Side-chain recognition between a nanobody and a barstar-like protein

The target was a bacterial protein containing a barstar domain, named for the inhibitor of the ribonuclease barnase. Its binding site was mostly helical, with acidic and basic side chains set around a hydrophobic patch. The binder was a nanobody of 125 residues, with binding loops CDR1, CDR2 and CDR3. All structures and binding outcomes here were computed, and none was measured in an assay.

Target sequence: MNIVAVSIDCSRIADKASFHAVFAEAFGFPSWYGNNMDAWIDCMSSLDDPDAGMTSISVPPDGAVLIKLEKAGGMKARATRQFDDVVECAALVNWRRVQMGARPLLFLAFDDKDI

Starting nanobody sequence: QVQLQESGGGLVQAGGSLRLSCAASGRDLDRYILGWFRQAPGKEREFVATIGRFTGSTYYTDSVKGRFTISRDNAKNTVYLQMNSLKPDDTAVYYCAAQRLSSDDYEDPGDVNYWGQGTQVTVSS

Folding the sequences together gives this model.
Amino acid sequence: MNIVAVSIDCSRIADKASFHAVFAEAFGFPSWYGNNMDAWIDCMSSLDDPDAGMTSISVPPDGAVLIKLEKAGGMKARATRQFDDVVECAALVNWRRVQMGARPLLFLAFDDKDI
Amino acid sequence: QVQLQESGGGLVQAGGSLRLSCAASGRDLDRYILGWFRQAPGKEREFVATIGRFTGSTYYTDSVKGRFTISRDNAKNTVYLQMNSLKPDDTAVYYCAAQRLSSDDYEDPGDVNYWGQGTQVTVSS
């Protein structure tokens, strides 16, 4: 299975606005991105569809995305909603795919020596 | 499309406990989180508690922290609210609520997609 890794610097996330800015930068979300979790789910669900035009990240067939959540220590306390949103909504993206007979697409890795 | 049935309300003395239940039925239940709101006479409907679908993370309004505990049973599509150390100010109709996991503000009743009929909780002094 081919893995595309994308790094997210979680120390840059403190609220809703910074969460969406960091993800939009890392994944190349379009300029009309709605800065909400419905839009996030739509963009992330399209990562294996290059014709969707929603990201700059291209996932090969049978591939997956490793979201490297770096410097994640303290994010749960600092930005509790955003921490839970990324976990909940990534799980939903995968769950919808599994219910349609597809493979999970998103993998989360937390990396912080202070965890 | 989603139906919510509350139970467990009633009259209780201050300092007492009640346990509310809400059973969800319908289609696409895994896209929703279940939670509780309440409405006292003459007041707006206010957020009480919710629980994450996949993480099990819990959220509470400040006035109930440490006294109320939300939990869920995924196999039964049921959410519970254990209410301890009840106060007269907790007197309200309690509503089960279903809202999308992607909701922008879980505390906003305007983001709720489906409501239960409500169950009365009355706390006497």

Residues are numbered sequentially along each chain, not by an antibody convention. Each round made a pair of mutations in the working design, the best nanobody so far, and compared the variant with it. The starting sequence was the first working design.

Round 1 made Gly52Asp and Tyr59Met in CDR2. Gly52 had grazed the target's Glu88, and Tyr59 had hydrogen-bonded to its Asp84. When these mutations were put in, predicted affinity fell sharply. The variant had no reliable docked position and was dropped. A new carboxylate beside Glu88 probably met repulsion, while methionine could not replace the tyrosine hydroxyl.

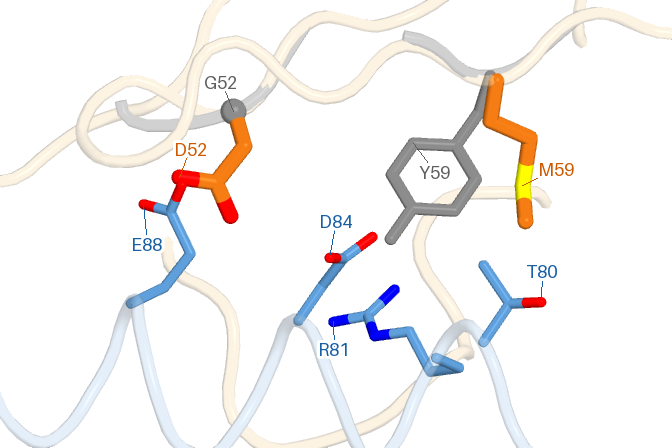
Gly52Asp and Tyr59Met, overlaid on the earlier pose near target Asp84 and Glu88, with old side chains gray, new ones orange and target residues blue. Dashes in these pictures mark polar contacts in a single prediction; the text follows the consensus of the predictions, so the two can differ.

Round 2 made Asp30Thr in CDR1 and Leu101Gln in CDR3. Asp30 had hydrogen-bonded to the target's Trp95 and Gln99, and Leu101 had rested against its Glu88 and Leu92. The outcome was a large predicted loss of binding, with no dependable pose. Losing the aspartate's bonds or placing a polar amide beside Leu92 could each have been responsible.

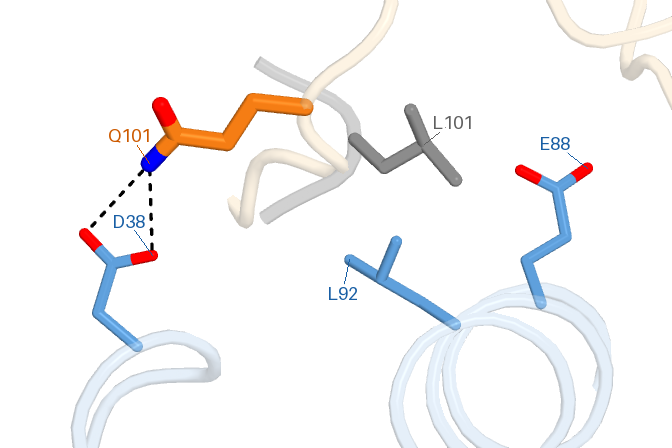
Leu101Gln with target Asp38, Glu88 and Leu92.

Round 3 made Thr55Ile and Tyr59Phe in CDR2. Thr55 had lain against the target's Val87 and bonded to Glu88 through both side chain and backbone, while Tyr59 bonded to Asp84. The pair was predicted to be very unfavorable for binding, and its placement was uncertain. Each mutation removed a hydroxyl, plausibly leaving a target carboxylate without its donor.

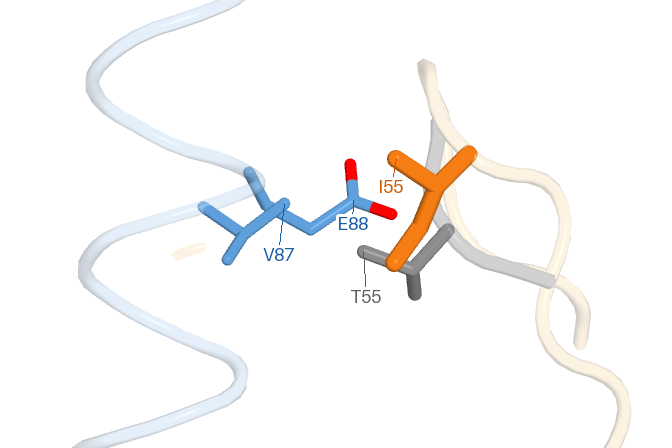
Thr55Ile with target Val87 and Glu88.

Round 4 combined Phe54Leu in CDR2 with Tyr59Phe, again at the contact with the target's Asp84. Phe54 had covered the target's Glu88, Ala91, Leu92 and Trp95. The change badly hurt predicted binding, and no credible complex emerged. Less coverage of the hydrophobic patch may have compounded the loss of the hydroxyl.

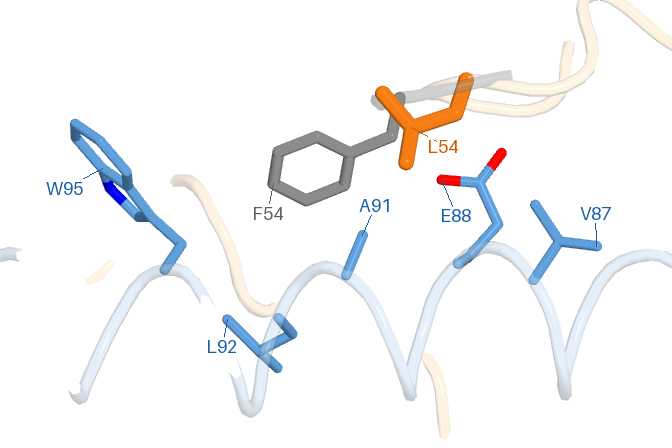
Phe54Leu with target Glu88, Ala91, Leu92 and Trp95.

Round 5 made Arg53Trp in CDR2 and Ser102Arg in CDR3. Arg53 had bonded to the target's Glu88 through its backbone, and Ser102 had nestled against Met37 and Asp38, hydrogen-bonding to the latter. With these introduced, modelled affinity fell steeply and the pose became unreliable. Arginine suited Asp38 in charge, but either new side chain may have been too bulky.

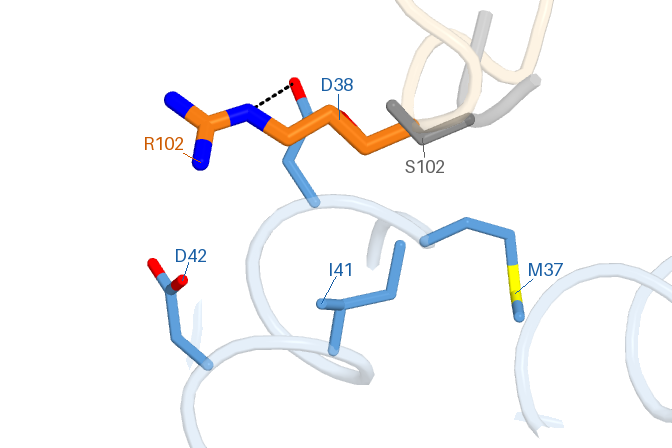
Ser102Arg with target Met37, Asp38, Ile41 and Asp42.

Round 6 paired Phe54His with Thr55Ile, altering the neighbors that covered the target's hydrophobic patch and bonded to its Glu88. With both included, the binder was expected to fall far short of the working design. It found no well-defined position, perhaps because a polar ring now faced hydrophobic residues and a hydrocarbon faced a carboxylate.

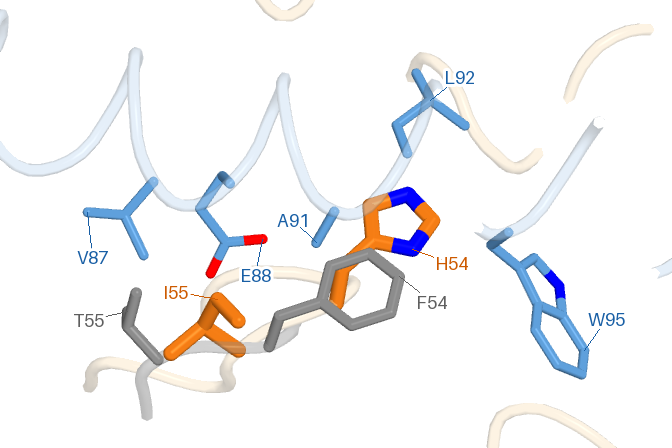
Phe54His and Thr55Ile with target Val87, Glu88, Leu92 and Trp95.

Round 7 made Arg100Asn and Ser103Trp in CDR3. Arg100 had formed a salt bridge with the target's Asp38, although it lay near the similarly charged Arg96, and the Ser103 backbone had bonded to Arg81. When these were put in, predicted affinity fell. Asn100 hydrogen-bonded to Asp38, and Trp103 kept the backbone bond while leaning on Arg81. The added packing apparently did not repay the lost charge pair.

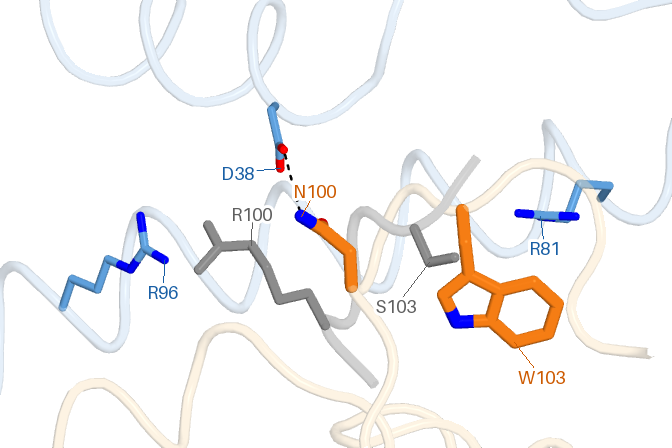
Arg100Asn and Ser103Trp with target Asp38, Arg81 and Arg96.

Round 8 made Arg31Trp in CDR1 and Asp104Lys in CDR3. Arg31 had sat near the target's positive Arg96, and Asp104 had formed a salt bridge with its Lys16. The outcome was a severe loss of computed binding, without a trustworthy pose. Any relief near Arg96 may have been outweighed by setting lysine against lysine, or by the tryptophan's bulk.

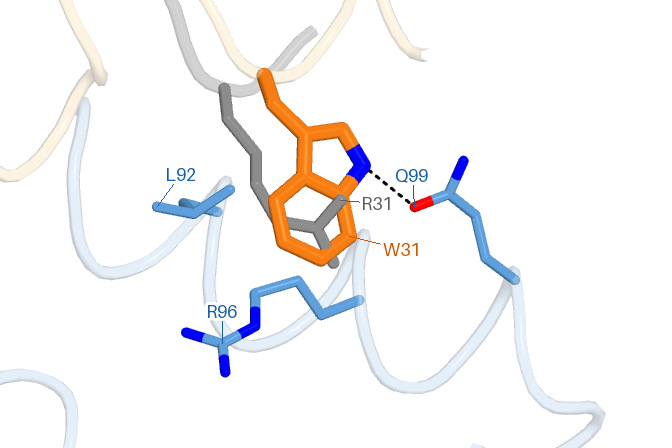
Arg31Trp with target Leu92, Arg96 and Gln99.

Round 9 made Arg31Tyr, beside the target's Arg96, and Ser102Met, at the contact with its Met37 and Asp38. The pair was unfavorable for predicted binding. Tyr31 lay against Arg96 and hydrogen-bonded to it, but Met102 only brushed Met37 and Asp85. The lost serine bond to Asp38 was one possible cost, and the lost positive charge near an acidic surface another.

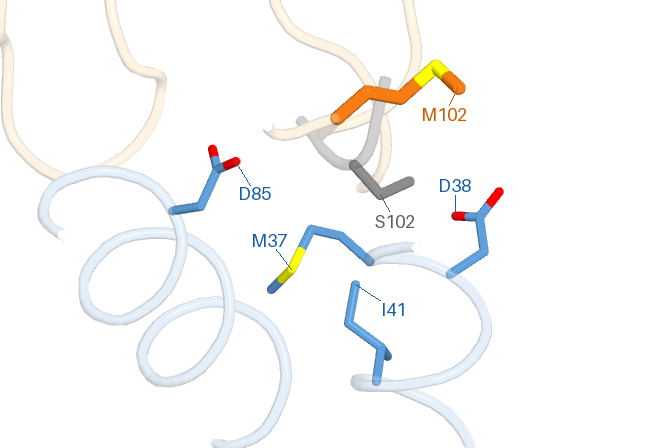
Ser102Met with target Met37, Asp38, Ile41 and Asp85.

Round 10 joined Ser57Glu in CDR2 to Ser102Arg. Ser57 had hydrogen-bonded to the target's Lys76 and Asp84, and Ser102 to its Asp38. The change greatly hurt modelled binding and left the docking unresolved. Glutamate may have been repelled by Asp84, and arginine may again have crowded position 102.

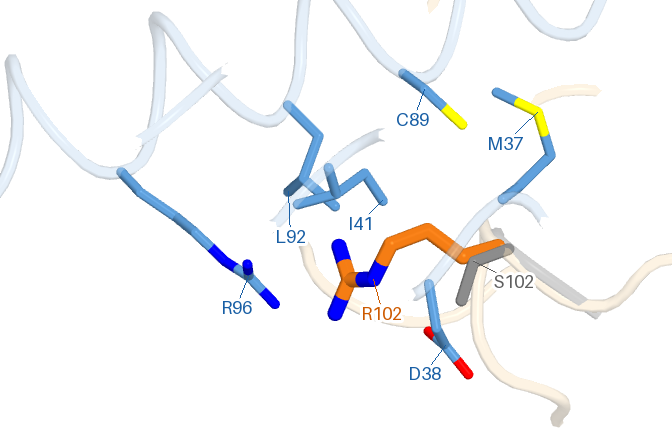
Ser102Arg, overlaid on the earlier pose, with target Met37, Asp38 and Ile41.

Round 11 combined Phe54Leu, on the target's hydrophobic patch, with Tyr59Arg, opposite its Asp84. With these introduced, predicted affinity fell. Leu54 still touched Ala91, Leu92 and Trp95 but no longer packed against Glu88, and Arg59 only skimmed Thr80 and Asp84. The binder's Asp30 left Trp95 for Arg96, and its Arg31 paired with Asp38. The loss was milder than in round 4, so alongside Leu54, arginine seemed better tolerated than phenylalanine at position 59.

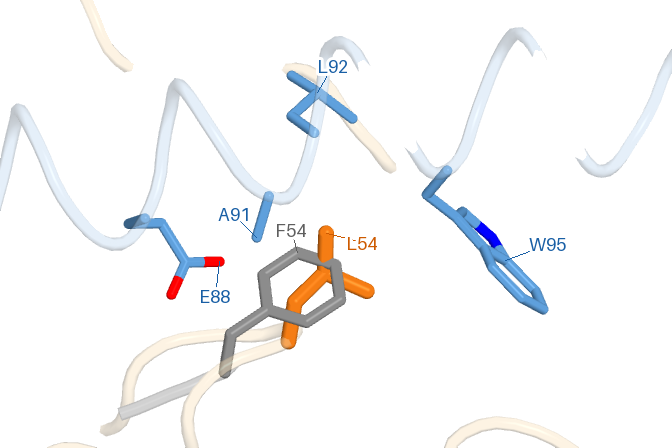
Phe54Leu with target Glu88, Ala91, Leu92 and Trp95.

Round 12 made Gly52Val, where glycine had grazed the target's Glu88, and Asp104Ser, at the salt bridge with its Lys16. With both included, the binder was expected to underperform the working design. Val52 packed against Glu88 and the Ser104 backbone bonded to Arg81, but these contacts evidently did not offset the missing bridge or the cost of shielding a carboxylate with hydrocarbon.

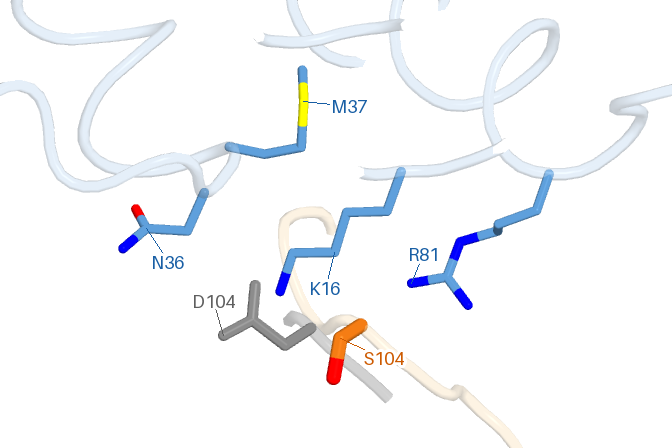
Asp104Ser with target Lys16, Asn36, Met37 and Arg81.

Round 13 tried Asp104Ser with Thr55Leu, changing the partners of the target's Lys16 and Glu88, respectively. When these were put in, computed affinity dropped sharply and no convincing pose remained. Every variant with a larger, purely hydrophobic residue at position 55 had now fared this way, suggesting a need for threonine's hydroxyl or small size, although it was never mutated alone.

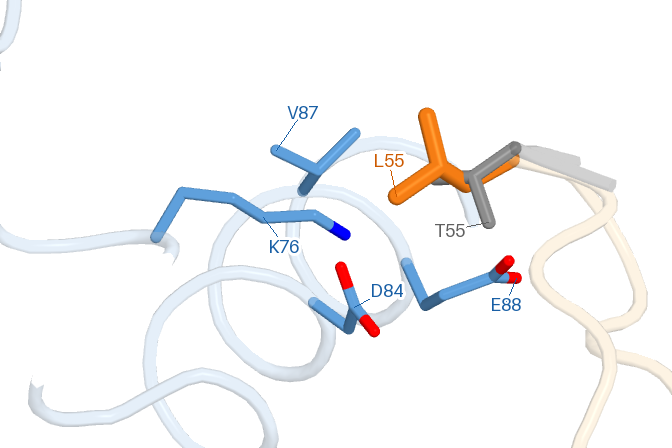
Thr55Leu with target Lys76, Asp84, Val87 and Glu88.

Round 14 made Arg53Asn and Tyr59Trp, whose original residues had bonded to the target's Glu88 and Asp84, respectively. The outcome was a predicted loss of binding, and the starting sequence remained the working design. Asn53 kept the backbone bond, Trp59 both bonded to and packed against Asp84, and CDR1 contacts shifted much as in round 11. These contacts did not explain the loss, though removing a positive charge near Glu88 may have contributed.

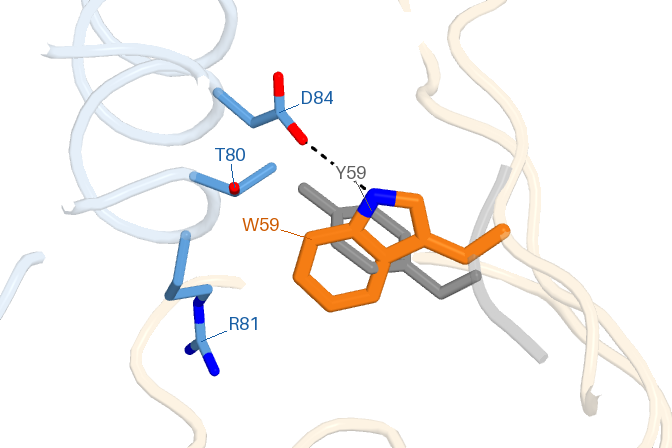
Tyr59Trp with target Thr80, Arg81 and Asp84.

Round 15 made Gly52Lys in CDR2 and Asn113Asp in CDR3. Gly52 had only grazed the target's Glu88, and Asn113 had no lasting contact. The pair was predicted to be favorable for binding, and the variant became the working design. Lys52 lay along Glu88 and formed a salt bridge with Asp85, while Asp113 stayed clear of the target. The binder's Asp28 and Asp30 gained bridges to Arg96, and its Arg31 to Asp38, although Asp30 lost its bond to Trp95. Unlike aspartate or valine, lysine complemented the acids around position 52, a likely reason for the gain, though its effect was not isolated.

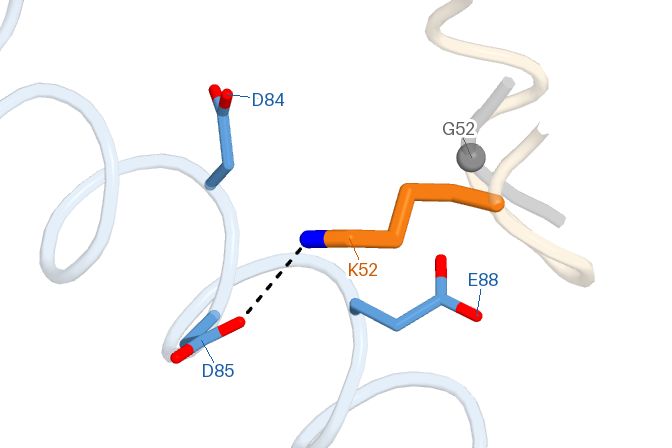
Gly52Lys with target Asp84, Asp85 and Glu88.

Round 16 added Ile33Leu in CDR1 and Asp111Ser in CDR3, neither at a position in steady contact with the target. The change helped predicted binding, and both mutations were carried forward. The new residues made no steady contact either. Relative to the previous design, the binder's Thr55 and Ser57 gained hydrogen bonds to the target's Asp84, while Ser102 lost its bond to Asp38. The benefit was presumably indirect, perhaps through loop shape or reduced negative charge.

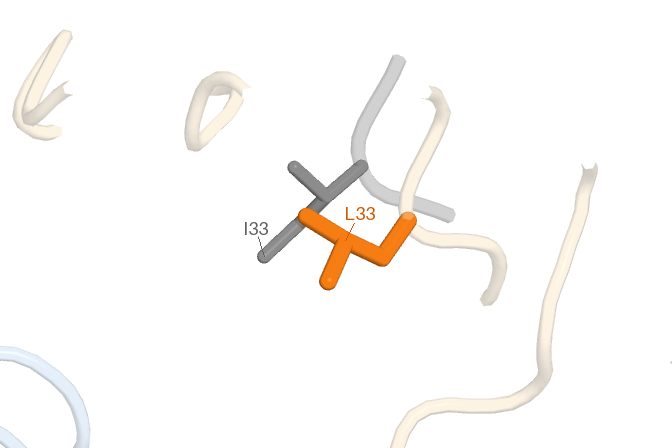
Ile33Leu, with no target residue near enough to be drawn.

Round 17 made Leu29Ile in CDR1 and Leu101Gly in CDR3. Leu29 had no persistent contact, and Leu101 by now only brushed the target's Met37, Asp38, Ile41, Cys89 and Leu92. With these introduced, modelled affinity rose, giving a new working design. Ile29 stayed off the target and Gly101 touched it only lightly. The binder's Asp30 gave up its bridge to Arg96 and regained its bond to Trp95, Arg31 bonded to the Asp38 backbone, and Thr55 settled against Asp84. Removing a loosely packed side chain may have let the loops seat better, which glutamine would not have done in round 2.

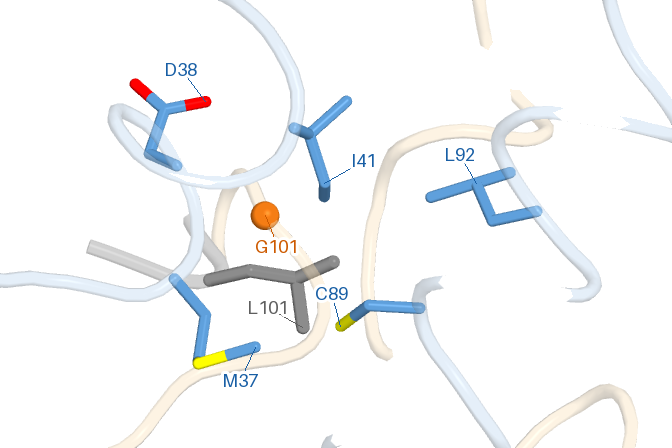
Leu101Gly with target Met37, Asp38, Ile41, Cys89 and Leu92.

Round 18 made Asp28Thr and Arg31Lys in CDR1. Asp28 had bridged to the target's Arg96, while Arg31 had bridged to Asp38 and Asp42, bonded to the Asp38 backbone and lain against Ile41. With both included, the binder was expected to trail the working design by a wide margin, and it was set aside. Neither new residue held a contact, and the binder's Arg100 also lost Asp38. Threonine lacked the charge for Arg96, and lysine probably could not reproduce the spread of bonds made by arginine's guanidinium group.

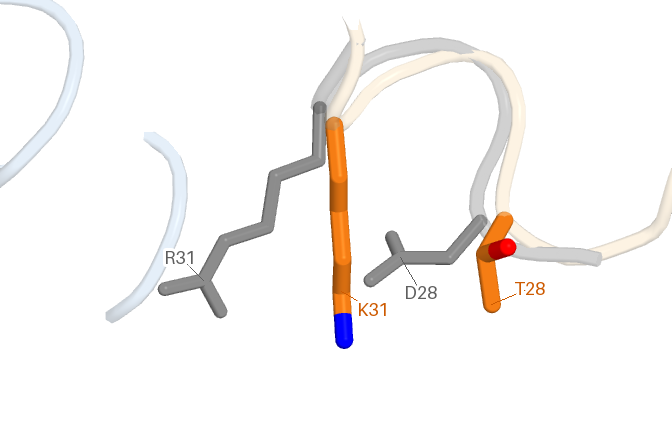
Asp28Thr and Arg31Lys, with the old binder overlaid on the new pose and no target residue near enough to be drawn.

Round 19 made Phe54Ala in CDR2 and Asp105Pro in CDR3. Phe54 still covered the target's hydrophobic patch, and Asp105 now held the salt bridge with its Lys16. When these were put in, predicted affinity fell steeply, with no reliable pose. Alanine presumably left the patch uncovered, while proline removed a charge and may have distorted the loop.

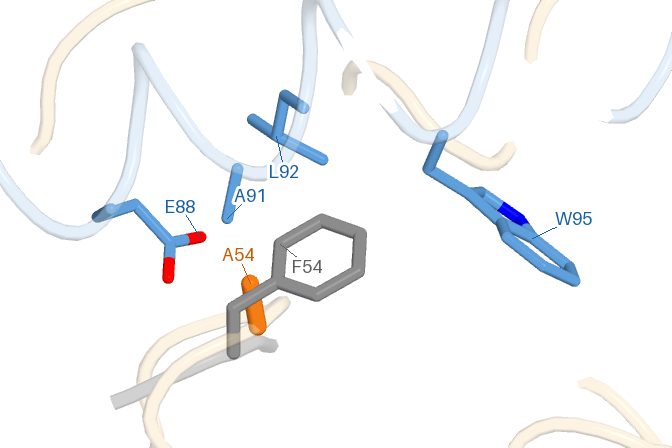
Phe54Ala with target Glu88, Ala91, Leu92 and Trp95.

The best design overall was that of round 17, carrying Leu29Ile, Ile33Leu, Gly52Lys, Leu101Gly, Asp111Ser and Asn113Asp. It was predicted to bind far better than the starting nanobody, and its interface was modelled with confidence.

Final nanobody sequence: QVQLQESGGGLVQAGGSLRLSCAASGRDIDRYLLGWFRQAPGKEREFVATIKRFTGSTYYTDSVKGRFTISRDNAKNTVYLQMNSLKPDDTAVYYCAAQRGSSDDYEDPGSVDYWGQGTQVTVSS

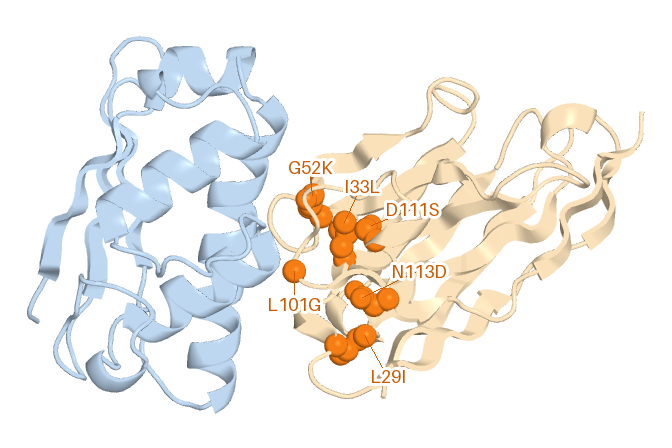
The final complex, with the target pale blue, the binder pale orange and the side chains that differ from the start shown as orange spheres.

Because the mutations came in pairs, the lessons for single positions remained inferences. In CDR2, the predictions favored phenylalanine at binder position 54 over the target's Ala91, Leu92 and Trp95, with backbone bonds from positions 53 to 55 holding Glu88. They favored hydroxyl groups at 55, 57 and 59 for the target's Asp84, and lysine at 52 for its Asp85. In CDR1 and CDR3, they favored arginines at binder positions 31 and 100 facing the acidic area around the target's Asp38, and aspartates at 28, 30 and 105 for its Arg96, Trp95 and Lys16, respectively. The binder's Asp104 fitted among the target's Lys16, His20, Asn36 and Met37, while its Tyr106 and Glu107 engaged Arg81. Small residues suited positions 101 and 102.

The predictions disfavored variants that placed acids near the target's Asp84 and Glu88, exchanged the CDR2 hydroxyls for hydrocarbon, shrank Phe54, enlarged Ser102 or removed the binder's charged partners, even where lysine stood in for Arg31. What they favored was an aromatic anchor on the hydrophobic patch, surrounded by polar side chains matched to the target in both charge and reach.